The target was a winged helix-turn-helix domain-containing protein from Holdemanella: MLKENIVDDSYLQFQDILLNKKEETLSCKNIKYQLSKYECSILSLLIRSELNTVPIWLVIEKVWQNMVDVDVKTVSLYISYVNRKLKALDSKAYIKFDEENIELCVNI

The starting binder was a 123-residue nanobody (VHH): QVQLVESGGGLVQAGGSLRLSCAASGRTARLLLMAWFRQAPGKEREFVAAVLKSGSTKYADSVKGRFTISRDNAKNTVFLQMNSLKPEDTAVYYCAASTRYRLRTSEDYYDYWGQGTQVTVSS

Here is the predicted structure of the unmutated complex.
């Protein structure tokens, strides 16, 4: 018989944060914020990536699929939005970036 | 600040080969698109080839099958391998770069330009 055990993988966890991909929400310590679709996609990509690190060109390709003129400045702007929400949640997590990569990191 | 410096130009006989290099320096990690253009005397500058940081490429019809663009992301260098050269390929070849992630052939899309290197193909 066909298996009907549907596993909902909408939730991704990293340290003290929980990302709900369906609702596009970020939560920490029972506090929840709404994310934009781009913010949600960036976090999802980071949490699922090896070493929680992604080169910026790949972020553009995966998050802004079929967009014409997205550049590094656009990525930097959305990273700043996510970091603001992480700080407001009092999370240990933050996104570090340089001109080449982004990485989801933890403050000690 | 980004600087682009071309090298490898010169004089070559028709049917020969030449390899151009363009070294980028400064804030180079954000150069997501790099390209070669060329300008023959008395003509408008024209697109030759482009490569994204992913390795995806685009070529002008006039050079397809003869020219190959590539890049070394670690060294921030783009190359143009030019085979089966014709007198019509004689031009100043310019390296160009953009911070935007899309293969484009228009000069206006590129924000950074080198000084050019002369390629002369004799018959």
């Amino acid at each position: 018989m066909l298996k009907e055990n549907i596993v909902d993988d909408s939730y991704l966890q990293f340290q003290d944060i929980l990302l709900n991909k369906k609702e596009e929400t970020l939560s920490c310590k029972n506090i929840k914020y709404q994310l934009s679709k781009y913010e949600c996609s960036i976090l999802s990509l980071l949490i699922r990536s090896e070493l929680n690190t992604v080169p910026i060109w790949l972020v553009i390709e995966k998050v802004w699929q079929n967009m014409v003129d997205v550049d590094v400045k656009t990525v930097s702007l959305y990273i700043s939005y996510v970091n603001r929400k992480l700080k407001a949640l009092d999370s240990k997590a933050y996104i570090k970036f340089d001109e080449e990569n982004i990485e989801l990191c933890v403050n000690i | 600040q980004v600087q682009l410096v071309e090298s490898g130009g010169g004089l070559v006989q028709a049917g020969g080969s030449l390899r151009l290099s363009c070294a980028a320096s400064g804030r180079t990690a954000r150069l997501l698109l790099m390209a070669w253009f060329r300008q023959a005397p008395g003509k408008e500058r024209e697109f030759v080839a482009a490569v994204l940081k992913s390795g995806s490429t685009k070529y002008a019809d006039s050079v397809k099958g003869r020219f190959t663009i590539s890049r070394d992301n670690a060294k921030n260098t783009v190359f143009l391998q030019m085979n089966s050269l014709k007198p019509e390929d004689t031009a100043v070849y310019y390296c160009a770069a953009s911070t935007r992630y899309r293969l484009r052939t228009s000069e206006d899309y590129y924000d950074y330009w080198g000084q050019g290197t002369q390629v002369t193909v004799s018959s």

The site on the target combined helix residues W57, I60, E61 and V72 with loops at N66–D71 and E99–E100, placing hydrophobic side chains among several acidic ones. The binder's CDR1 lay against V72, E99 and E100, and its CDR2 against W57, while CDR3 reached from W57, I60 and E61 to the loop around D69. Residues are numbered sequentially along each chain, without an antibody numbering scheme. All structures and binding outcomes here were computed; none was measured.

## Step 1: R100Y/R102N

R100Y/R102N was predicted to impair binding severely. In the starting design, binder R100 rested against target D69 and D71, and binder R102 hydrogen-bonded to the backbone of target M67 and touched V68. The variant had no reliable pose. Removing two positive charges beside an acidic loop was a plausible cause.

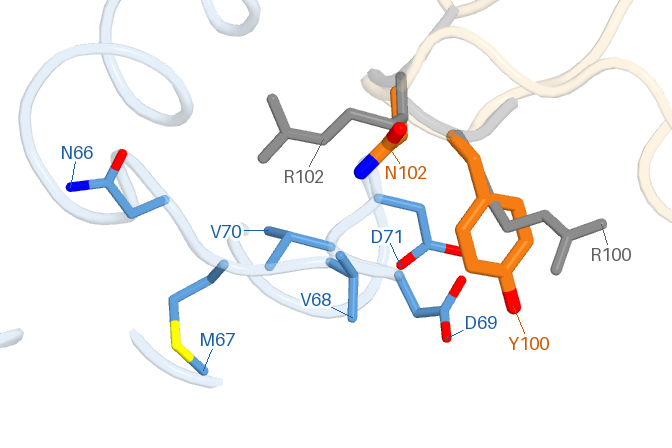
R100Y/R102N by the target's N66–D71 loop, with old side chains gray, new ones orange and target residues blue. Only one of the repeated predictions is pictured each time, with dashes for its possible hydrogen bonds; the description keeps to bonds found in a majority of the models.

## Step 2: T28N/Y101W

Predicted affinity decreased sharply with T28N/Y101W. Binder T28 had no stable contact, but Y101 packed against target W57 and I60, hydrogen-bonded to E61 and paired its backbone with that of V70. The variant could not be placed with confidence. Tryptophan may have been too bulky there, although T28N was not tested separately.

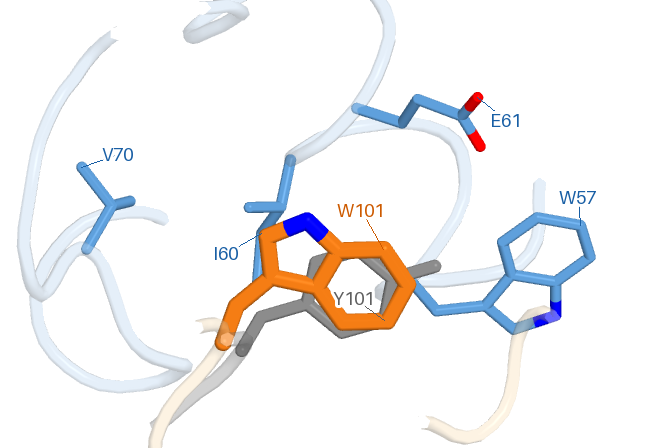
Y101W with target W57, I60, E61 and V70.

## Step 3: S54Y/Y101F

The calculation strongly disfavored S54Y/Y101F. Both original residues had touched target W57, and no dependable pose remained. Phenylalanine lacks the hydroxyl that tyrosine can offer target E61, while a large ring at binder position 54 could have crowded W57. Either might have been responsible.

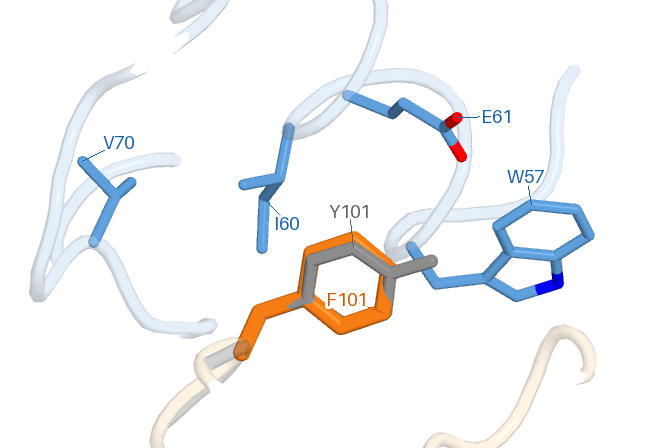
Y101F laid onto the earlier design's pose, with target W57, I60, E61 and V70.

## Step 4: R30T/S56R

With R30T/S56R, predicted affinity increased. Binder T30 kept the arginine's contact with target V72 and added one with E99. Binder R56 formed a salt bridge with target E61, where serine had made no lasting contact. This step alone could not separate their contributions, and both edits were carried forward.

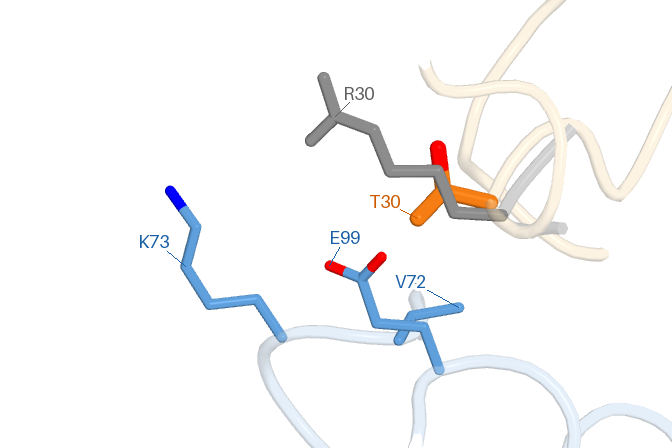
R30T beside target V72, K73 and E99.

## Step 5: T99S/Y109S

T99S/Y109S was predicted to impair binding relative to the best design so far. Binder position 99 only grazed target D71 and V72 with either side chain. Binder Y109 had both packed against and hydrogen-bonded to target D69, and serine did neither. That loss was the likelier cause, despite extra packing by binder Y101 and R102.

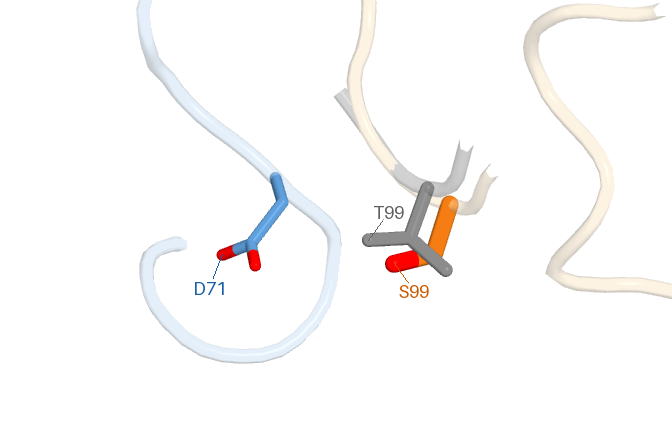
T99S near target D71.

## Step 6: R100K/R104K

R100K/R104K was favored by the calculation, and both edits were kept. Binder K100 lay against target D69 as the arginine had, while binder position 104 lost a marginal contact with the same residue. Lysine preserved the positive charges near the acidic loop, but the contacts did not explain the gain.

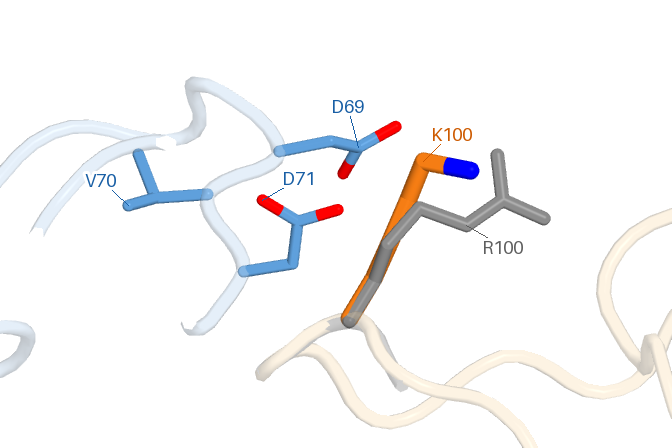
R100K with target D69, V70 and D71.

## Step 7: S54V

S54V caused a large decrease in predicted affinity. Binder S54 had sat against target W57, and the valine variant found no convincing pose. A hydrophobic residue might seem a good partner for tryptophan, but this position probably lacked room for a branched side chain.

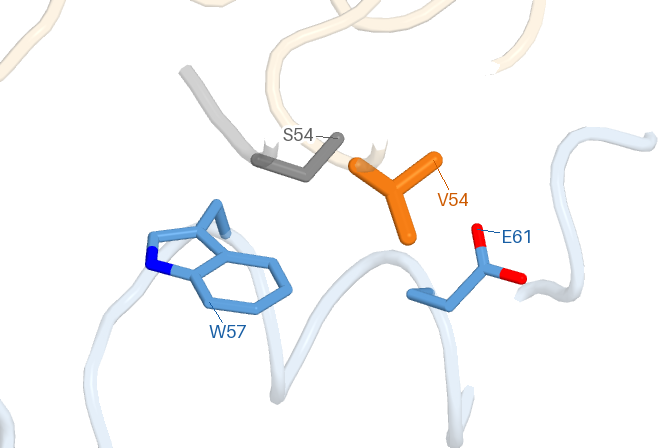
S54V beside target W57 and E61.

## Step 8: T30S/R102K

The calculation disfavored T30S/R102K. Binder position 30 still touched target V72. In the best design so far, binder R102 packed against target D69 and formed a salt bridge with it, whereas K102 contacted V68 instead. The lost ion pair may have mattered, as may the missing threonine methyl.

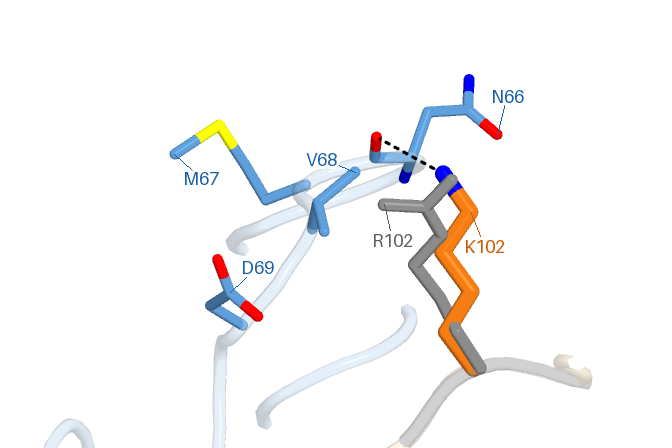
R102K with target N66, M67, V68 and D69.

## Step 9: L32T

L32T was predicted to impair binding greatly. Binder L32 had made a hydrophobic contact with target V72, and with threonine the binder's placement became uncertain. The shorter, more polar side chain probably could not cover the valine as leucine had.

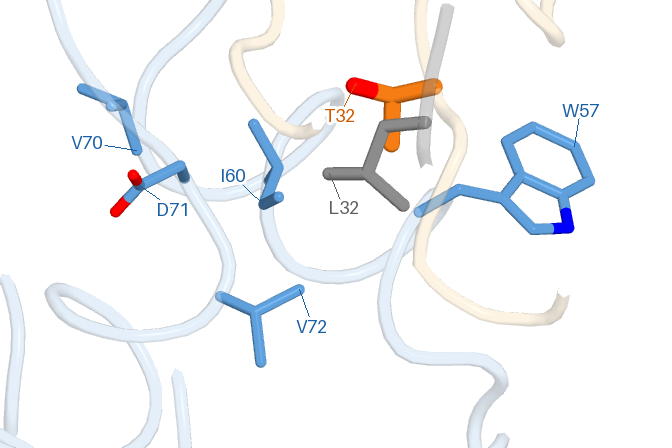
L32T with target V72 and nearby W57, I60, V70 and D71.

## Step 10: K53F/Y109W

Predicted affinity decreased steeply with K53F/Y109W. Binder K53 had lain against target W57 while forming a salt bridge with E100, and binder Y109 had hydrogen-bonded to target D69. No trustworthy pose emerged. The new rings offered packing surface but gave up a charge and a hydroxyl, either of which the acidic partners may have needed.

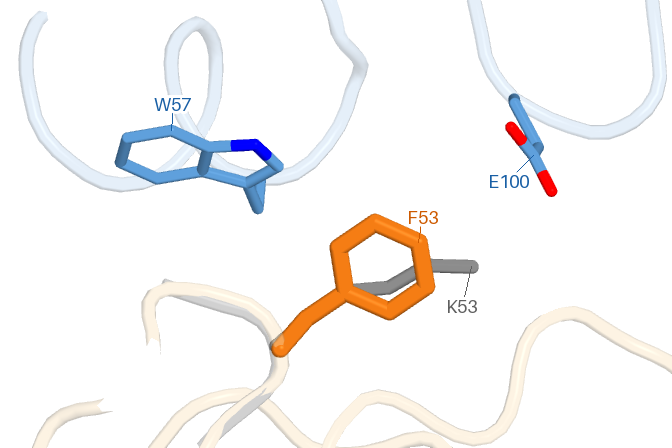
K53F with target W57 and E100.

## Step 11: S54G

S54G was predicted to improve binding and was carried forward. Glycine only brushed target W57, where serine had packed against it, and binder T30 regained contact with target E99. Together with the valine result, this suggested a tight spot where removing the side chain let the binder settle better. Glycine's backbone freedom could also have helped.

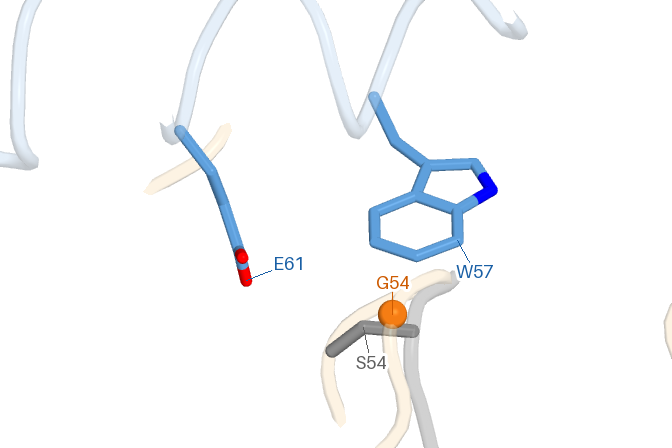
S54G beside target W57 and E61.

## Step 12: T30P

T30P was strongly disfavored by the calculation. Proline still touched target V72 and E99, but binder R27 and A29 lost their packing against E99, and binder K100 lost its packing against target D69. Proline restricts the backbone and has no amide hydrogen, so it may have distorted CDR1 and shifted the wider interface.

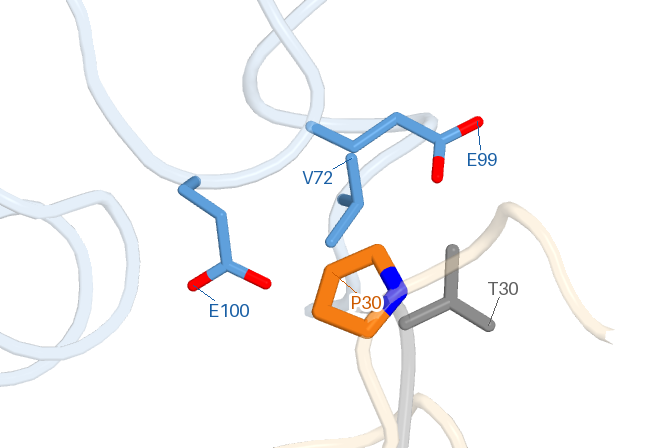
T30P with target V72, E99 and E100.

## Step 13: A29F/Y101H

A29F/Y101H decreased predicted affinity. Binder H101 kept the backbone bond to target V70 and the packing against I60 and E61, but lost W57 and hydrogen-bonded to N66 in place of E61. Binder F29 reached target V72 as well as E99, while binder T30 lost V72 and binder R27 lost both its packing and its salt bridge with E99. The phenylalanine may have displaced its neighbors, so either edit could have been costly.

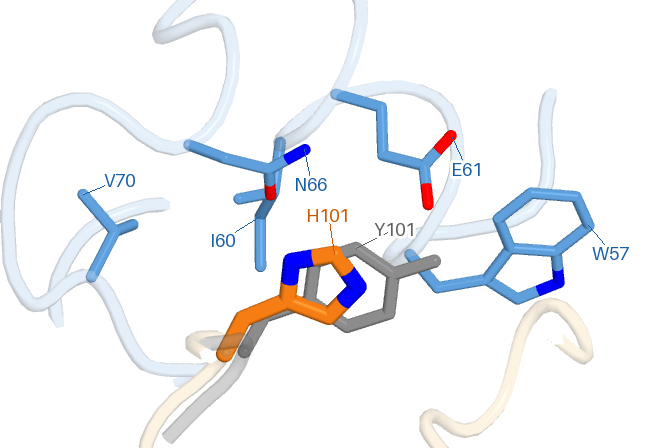
Y101H with target W57, I60, E61, N66 and V70.

## Step 14: R27K/R102K

R27K/R102K was predicted to impair binding. Both salt bridges survived, from binder K27 to target E99 and from binder K102 to target D69, but position 27 no longer packed against E99. Charge alone apparently did not replace arginine's longer reach and broad guanidinium group at one or both positions.

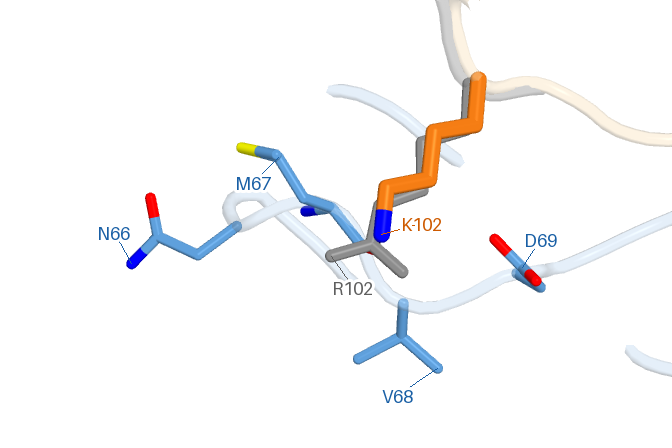
R102K beside the target's N66–D69 stretch.

## Step 15: R56S

R56S left predicted affinity essentially unchanged, and the best design so far retained R56. Returning to serine removed the salt bridge with target E61, so that bridge appeared to contribute little. This pointed to R30T as the likelier source of the gain in step 4, although other edits had accumulated since.

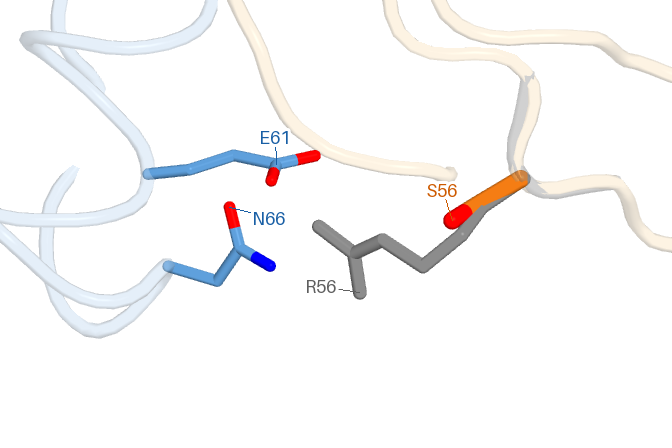
R56S near target E61 and N66.

## Step 16: T99D/Y101E

The calculation heavily disfavored T99D/Y101E. Binder T99 had only skimmed target V70, D71 and V72, whereas binder Y101 had engaged W57, I60, E61 and V70. The variant could not be reliably positioned. Loss of the aromatic ring and repulsion from target E61 and D71 were both plausible causes.

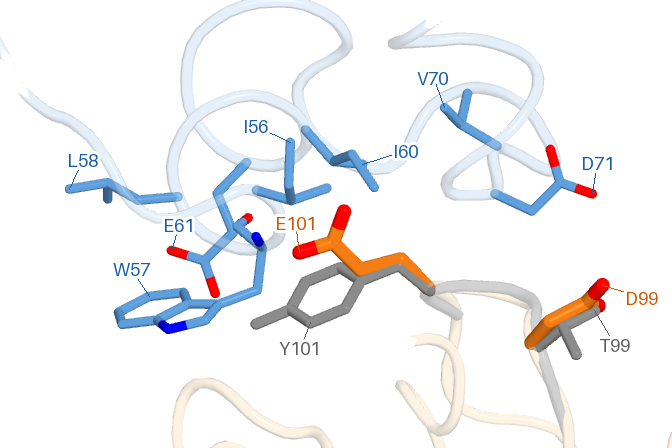
T99D/Y101E laid onto the earlier design's pose, with target residues including W57, I60, E61, V70 and D71.

## The resulting design

The best design overall came from step 11 and carried R30T/S54G/S56R/R100K/R104K. The calculation strongly favored it over the start, and its interface was predicted with confidence.

Its sequence was: QVQLVESGGGLVQAGGSLRLSCAASGRTATLLLMAWFRQAPGKEREFVAAVLKGGRTKYADSVKGRFTISRDNAKNTVFLQMNSLKPEDTAVYYCAASTKYRLKTSEDYYDYWGQGTQVTVSS

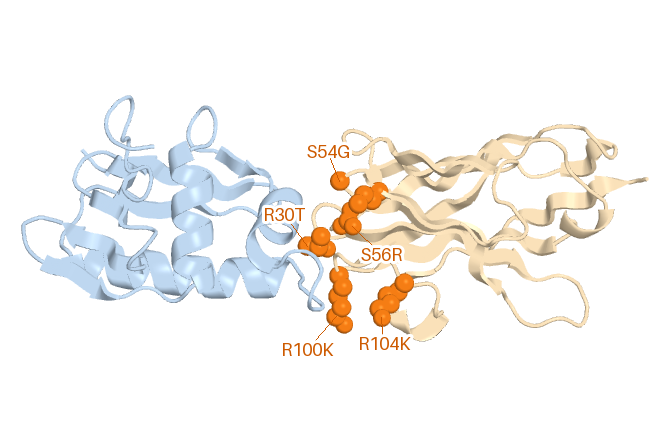
The whole final complex, with the target pale blue, the binder pale orange and the side chains that differ from the start as orange spheres.

## What the target wanted

The predictions favored tyrosine at binder position 101, where it packed against target W57 and I60, hydrogen-bonded to E61 and made a backbone bond with V70. Every replacement was disfavored, though each came with a second edit. Target V72 was best served by leucine at binder position 32 and threonine at 30, and glycine was preferred at binder position 54, beside target W57.

Around this hydrophobic center, the favored designs met the target's acids with positive charges and hydrogen-bond donors: binder R27 at target E99, binder K53 at E100, and binder K100, R102 and Y109 at D69. Arginine and lysine were not interchangeable, since arginine was favored for the 27/102 pair and lysine for the 100/104 pair. The salt bridge from binder R56 appeared optional.

Single edits gave the clearest predictions of what to avoid in the binder: valine at 54, threonine at 32 and proline at 30. Paired edits also argued against stripping positive charge from 100 and 102, placing acids at 99 and 101, shortening Y109, or introducing large rings at 29 and 53.